The target is the tRNA threonylcarbamoyladenosine biosynthesis protein TsaE from Rhodospirillales.

Target sequence: MRRMMTFAAVLKSLEDTRAMGACLARCLPSGAVCLLRGDLAAGKTTLVKAVCAQYAIAPQAVTSPTYTIANWYEGDVVVCHVDFYRLESPDDLYNLDDGDWLNPDGPTFIEWPDVALNFLKGVDTLEISLGNVDGDTAARRVTVSARGESYGALFSALGALAEVRGLTVLAPGSDKGAHAPC

Starting minibinder: MSERNRRILEKKRERFRRDFAELRARFGPGEEAVRQLRRHVRWYAKFVPPEIREDVLEIGERIIAE

This is the structural model for those sequences.
């Protein structure tokens, strides 16, 4: 069984989010499937904008795909941006009019991914969870996890980013579980 | 073969034809577009039920042969 790689930190500002987006853009393997978790307004679409900016995709082109379900952005790298918020069951996934919503030539970012987890079972996915920080409207807690050697460079780059930007790095398992506080 | 699996194969056939047309427009009609289509086909094959993975690979090769 391959070990889970993890990274957790506090992004103090939009500039930290942009810097993380640059790491993702540089280090994601072709065809990466990135699961984005967090409540509404936790910064999921903002992170996608930050990645897309590195591919020369205009920021105004990146919009929430809640109603369109999947948006495709063409820049130096093609990005698929998916939002399953409105889907009620895995059967809705197979009934999508567009058919395929996965991207072999660049990343696929999936907001609200739970309906697709069984569909993605055989693929190493990158999970990114964003949460708010009590008392600080500019800060976001981020947790990143994946299995598979293709993500090793990303985790090395995230560690280096935390040092360069002075991020507060959180110990594995210390996150508040953005979706399951006790 | 189940109706779900038949629907998946038909969608992959449509996708591979579209991808190949785009790859040939991008890379020209030579070996690079073929290599890229094979990469796409192998990648998509990861997301289908195991019992139809060989069928997905065969669809890709038939499109290349056209």
């Amino acid at each position: 069984m391959r070990r889970m790689m993890t990274f957790a930190a506090v992004l103090k500002s939009l500039e930290d989010t942009r810097a993380m987006g640059a790491c993702l853009a540089r280090c994601l393997p072709s065809g990466a499937v990135c699961l984005l978790r967090g409540d509404l307004a936790a910064g999921k679409t903002t992170l996608v904008k930050a990645v897309c900016a590195q591919y020369a995709i205009a920021p105004q082109a990146v919009t929430s795909p809640t109603y369109t379900i999947a948006n495709w952005y063409e820049g130096d790298v093609v990005v698929c941006h998916v939002d399953f918020y409105r889907l009620e069951s895995p059967d809705d996934l197979y009934n999508l009019d567009d058919g395929d919503w996965l991207n072999p030539d660049g990343p696929t970012f999936i907001e609200w991914p739970d309906v697709a987890l069984n569909f993605l079972k055989g693929v190493d996915t990158l999970e990114i969870s964003l949460g708010n920080v009590d008392g600080d409207t500019a800060a976001r807690r981020v947790t990143v996890s994946a299995r598979g050697e293709s993500y090793g460079a990303l985790f090395s780059a995230l560690g280096a980013l935390a040092e360069v930007r002075g991020l507060t790095v959180l110990a594995p398992g210390s996150d508040k579980g953005a979706h399951a506080p006790c | 073969m189940s109706e779900r699996n038949r629907r998946i194969l038909e969608k992959k056939r449509e996708r591979f034809r579209r991808d190949f047309a785009e790859l040939r427009a991008r890379f020209g009609p030579g070996e690079e577009a073929v290599r890229q289509l094979r990469r796409h086909v192998r990648w998509y094959a990861k997301f289908v039920p195991p019992e139809i993975r060989e069928d997905v690979l065969e669809i890709g090769e038939r499109i290349i042969a056209e």

Every structure and binding outcome here is a computed prediction, not a measurement.

## Positions 40 and 43

Q: What happens when the binder's second helix takes H40->Y and W43->I?

A: The mutant comes out behind in the prediction, so the starting design remains the incumbent, the best so far. H40 touches target P104 and hydrogen-bonds to target D105. W43 lies against target G31, L102, N103 and P104 and hydrogen-bonds to the G31 backbone. The mutant cannot be placed reliably. Isoleucine may be too small to replace the broad ring, but either mutation could be responsible.

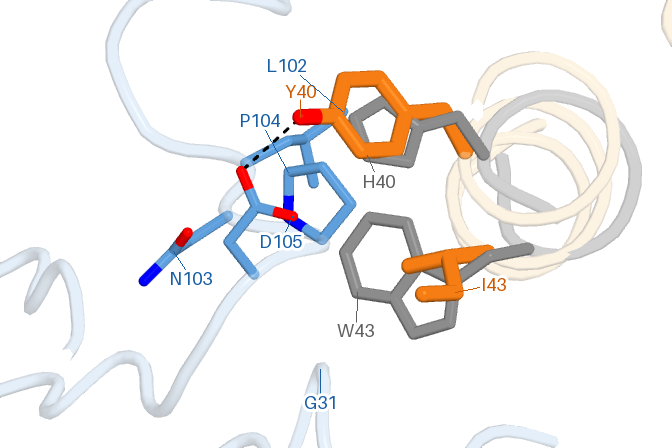
W43->I and H40->Y beside target G31 and L102 to D105, with old side chains gray, new ones orange and target residues blue. The close-ups each come from a single predicted structure, whose polar contacts are dashed; the discussion ignores those that don't recur across predictions.

## Position 16

Q: Does F16->M, in the binder's first helix, make a difference?

A: The prediction puts it about level, and the incumbent stays. Neither side chain keeps steady contact with the target, which may explain the tie. Binder R15 gains a hydrogen bond to the backbone of target L102, without evident benefit.

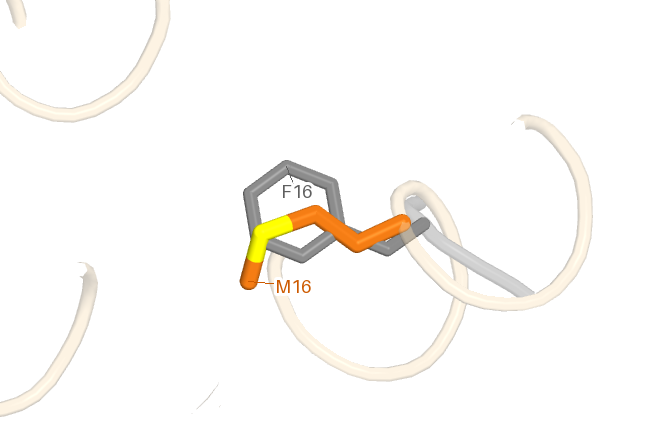
F16->M, with no target residue near enough to draw.

## Positions 12 and 15

Q: How about K12->Q with R15->K, in the same helix?

A: This pair falls behind in the prediction. K12 has no steady target partner, and R15 only grazes target D100. Such sparse contacts do not explain why the mutant's placement becomes uncertain.

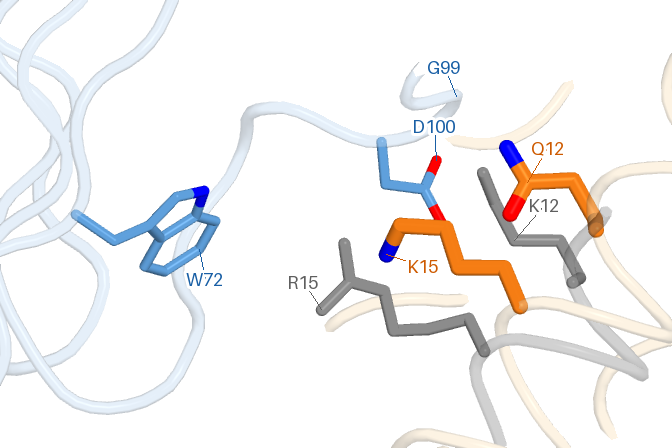
R15->K and K12->Q, overlaid on the earlier pose, near target W72, G99 and D100.

## Positions 40 and 58

Q: What if H40->Y is paired with E58->A, in the third helix?

A: The mutant comes out ahead in the prediction, and both mutations are carried forward. Y40 keeps histidine's contact with target P104 and hydrogen bond to target D105, and its larger ring also rests against D105. Position 58 has no steady target contact before or after. Elsewhere, binder K12 gains a salt bridge to target D98, binder Y44 meets target G99, and binder R7 loses its hydrogen bond to target N95.

Neither mutation can claim the gain alone. Still, tyrosine is tolerated here, which casts suspicion on W43->I in the first mutant.

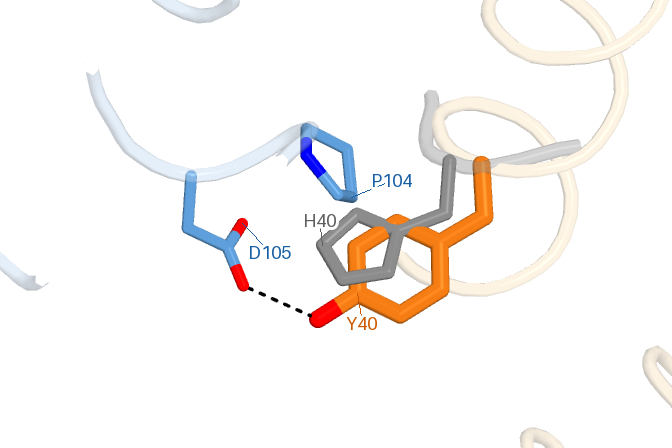
H40->Y beside target P104 and D105.

## Positions 19 and 43

Q: Where do D19->Y and W43->F leave the design?

A: Ahead in the prediction, and both join the incumbent. F43 covers target G31, L102, N103 and P104 as tryptophan does, so a smaller aromatic ring seems sufficient. In the first helix, Y19 reaches target G99, where D19 has no steady partner. Removing a negative charge near the target's acidic loop may also help.

Other contacts shift too. Binder F16 meets target D98, while binder R15 leaves target G99 and D100 for N95 and the Y94 backbone. Binder R4 loses target Y94. The two mutations' contributions cannot be separated.

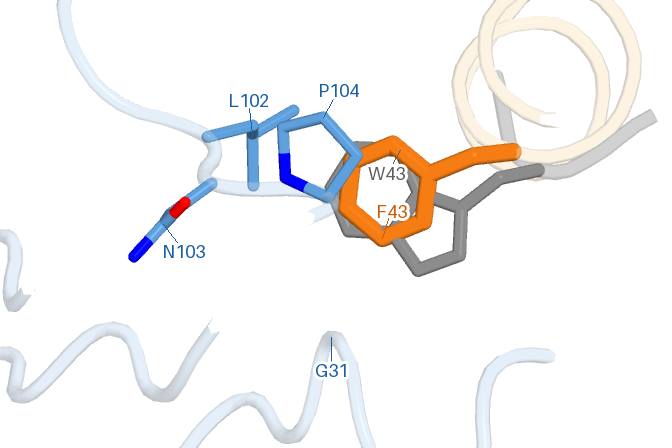
W43->F beside target G31, L102, N103 and P104.

## Positions 12 and 19

Q: What follows from K12->A with Y19->Q?

A: The mutant lands far behind in the prediction, with no dependable placement. In the incumbent, K12 touches target Y94 and pairs with target D98, while Y19 covers target G99. Alanine has no charge and glutamine no ring, so either loss could plausibly loosen the first helix.

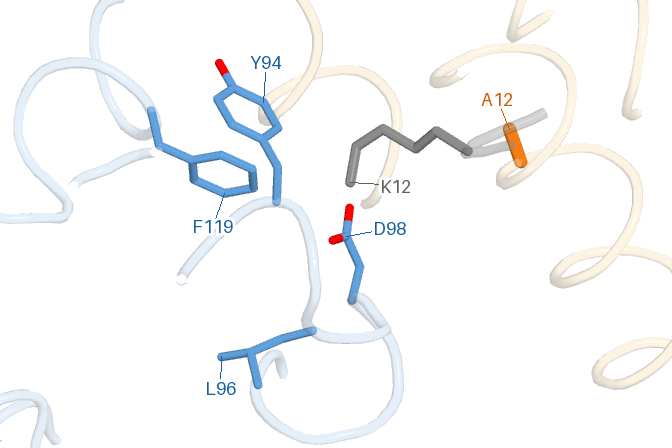
K12->A, overlaid on the earlier pose, near target Y94, L96, D98 and F119.

## Positions 16 and 40

Q: How does F16->Y fare alongside Y40->H?

A: The prediction leaves it far behind, and its binding position is unresolved. F16 lies against target D98, where an added hydroxyl might fit poorly. Histidine may give up some of Y40's coverage of target P104 and D105. Either could contribute.

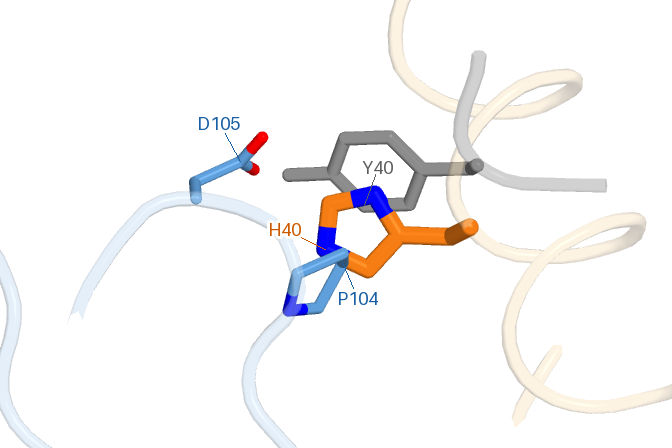
Y40->H beside target P104 and D105.

## Positions 39 and 47

Q: Suppose the second helix takes R39->E and F47->G. What then?

A: It comes out far behind in the prediction and cannot be placed with confidence. R39 hydrogen-bonds to the backbone of target P104 and forms a salt bridge with target D105, which glutamate would probably repel. F47 sits against a hydrophobic patch of target V33, L102, F119, L120 and V123. Glycine would leave that patch bare, and it also tends to destabilize helices.

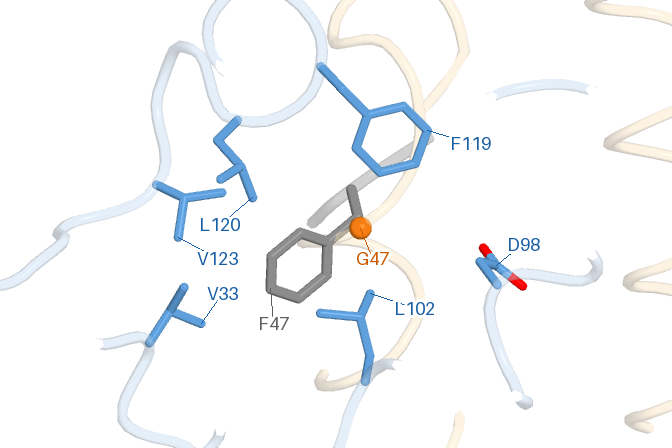
F47->G near target V33, D98, L102, F119, L120 and V123.

## Position 47

Q: What does F47->L do alone?

A: It puts the design behind in the prediction. Leucine keeps target L102 and V123 but loses V33, F119 and L120, and binder R15 slips off target N95. Hydrophobicity alone seems insufficient, as the patch appears to favor phenylalanine's breadth and reach.

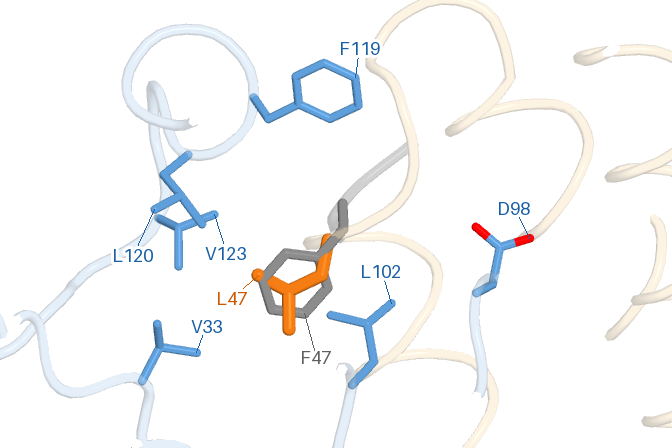
F47->L near target V33, D98, L102, F119, L120 and V123.

## Positions 12 and 40

Q: And K12->A combined with Y40->H?

A: This mutant trails far behind in the prediction, without a trustworthy pose. Alanine cannot reproduce K12's salt bridge to target D98, and histidine offers target P104 and D105 a smaller ring. Both mutations have appeared in other losing pairs, but neither is isolated.

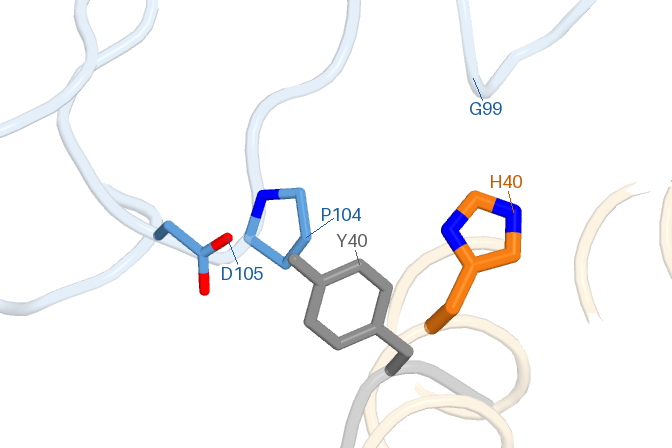
Y40->H, overlaid on the earlier pose, near target G99, P104 and D105.

## Position 12

Q: What comes of K12->R?

A: The mutant moves ahead in the prediction and becomes the incumbent. Arginine keeps the salt bridge to target D98 and trades contact with target Y94 for target F119. Its long side chain and flat, charged tip may suit a spot where an acid borders an aromatic ring. This gain belongs to a single mutation.

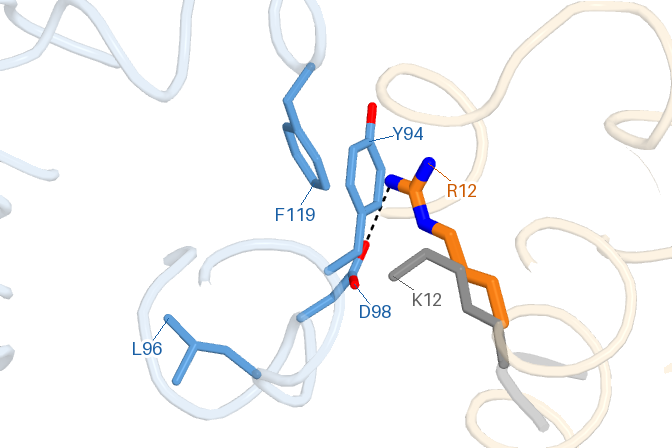
K12->R near target Y94, L96, D98 and F119.

## Positions 43 and 47

Q: How do F43->T and F47->M compare with the incumbent?

A: Together they finish far behind in the prediction, with the binder's placement in doubt. Threonine is probably too short to cover target G31 and L102 to P104 as F43 does. Flexible methionine may fit the hydrophobic patch around target F119 less snugly than F47. Both rings go at once, so the blame cannot be divided.

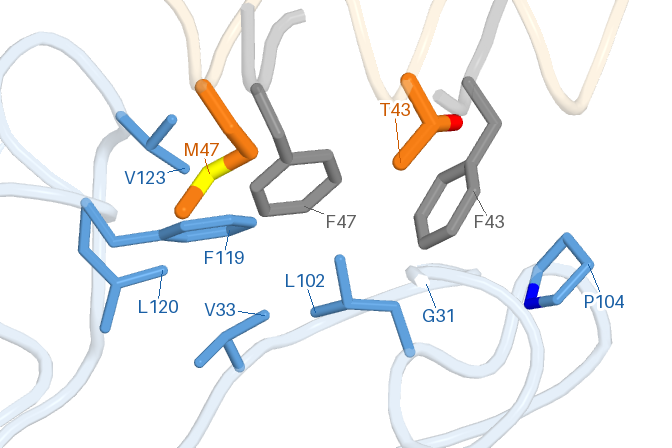
F47->M and F43->T, overlaid on the earlier pose, near target G31, V33, L102, P104, F119, L120 and V123.

## Position 16 again

Q: What is the effect of F16->K?

A: The design drops far behind in the prediction. Lysine keeps phenylalanine's contact with target D98 and even adds a salt bridge to it. However, binder R12 loses its own bridge to that aspartate and picks up target Y94. The two positive side chains may compete for one partner, so a new salt bridge need not be a net gain.

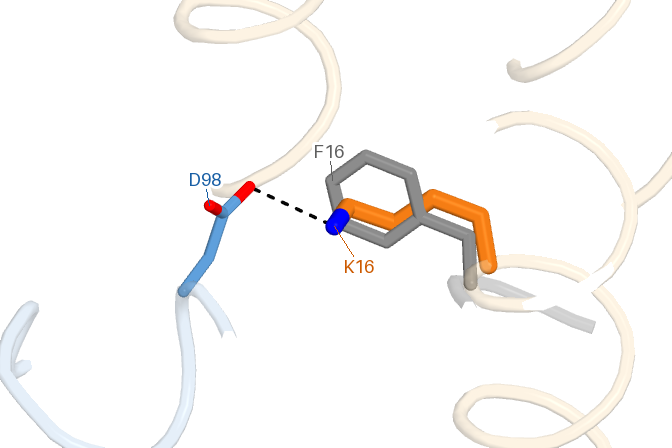
F16->K beside target D98.

## Positions 16 and 43

Q: What about F16->M with F43->H?

A: The pair comes out far behind in the prediction, and no reliable complex emerges. Histidine may be too polar to replace F43 against target G31 and L102 to P104. F16->M makes little difference in the starting design, but F16 now touches target D98, so that mutation cannot be assumed harmless.

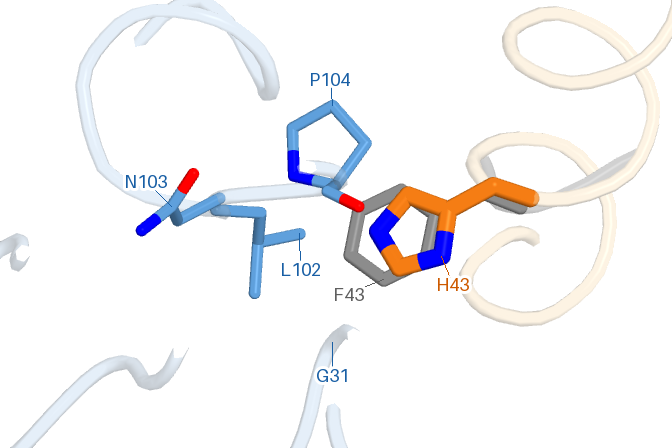
F43->H, overlaid on the earlier pose, near target G31, L102, N103 and P104.

## Positions 40 and 43 again

Q: What if Y40->F and F43->Y move a hydroxyl from one ring to the other?

A: The prediction places this mutant far behind and leaves its pose unsettled. F40 cannot make tyrosine's hydrogen bond to target D105, while Y43 may crowd the surface around target G31 and L102 to P104. Either explanation remains open.

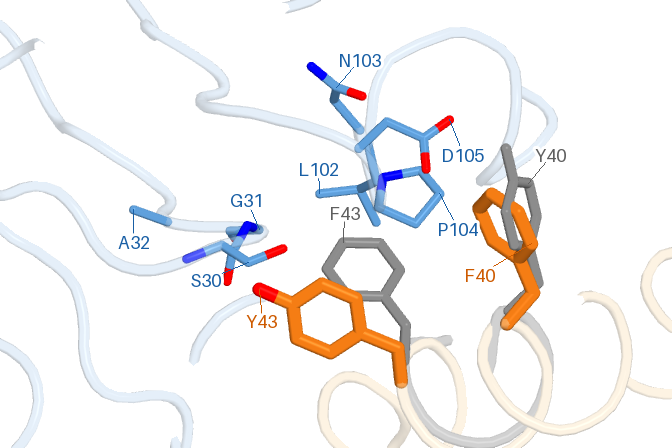
F43->Y and Y40->F, overlaid on the earlier pose, near target S30 to A32 and L102 to D105.

## What the predictions favor

The best design carries K12->R, D19->Y, H40->Y, W43->F and E58->A. It comes out far ahead of the start in the prediction, with a confidently modelled interface.

Final sequence: MSERNRRILEKRRERFRRYFAELRARFGPGEEAVRQLRRYVRFYAKFVPPEIREDVLAIGERIIAE

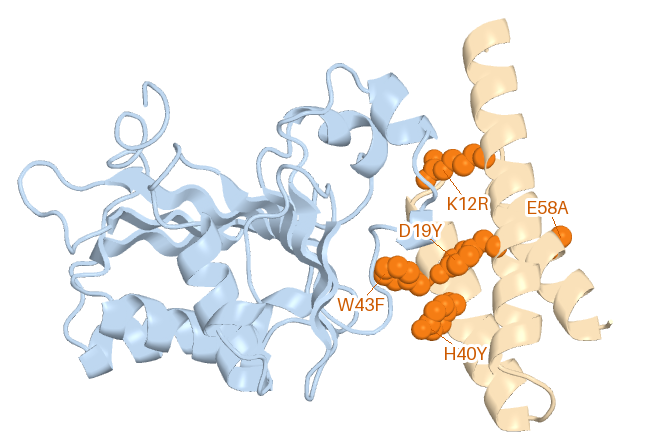
The final complex, with the target pale blue, the binder pale orange and side chains that differ from the start as orange spheres.

On the binder's second helix, the predictions favor aromatic rings. Phenylalanine at 47 spans target V33, L102, F119, L120 and V123. Paired mutations suggest phenylalanine at 43, against target G31 and L102 to P104, and tyrosine at 40, hydrogen-bonded to target D105. Binder R39 also pairs with that aspartate, while binder Y44, never varied, contacts target D98, G99, L102 and P104.

On the first helix, they favor arginine at 12 for target D98 and F119, with an uncharged neighbor, phenylalanine, at 16. The best design also sets R15 against target Y94, N95 and D97, and Y19 against target G99, though neither is tested alone.

The predictions argue against shrinking the side chain at 47 or putting lysine at 16. Less directly, they discourage small or polar residues at 43, replacing the tyrosines at 19 and 40, and giving up the positive charges at 12 and 39.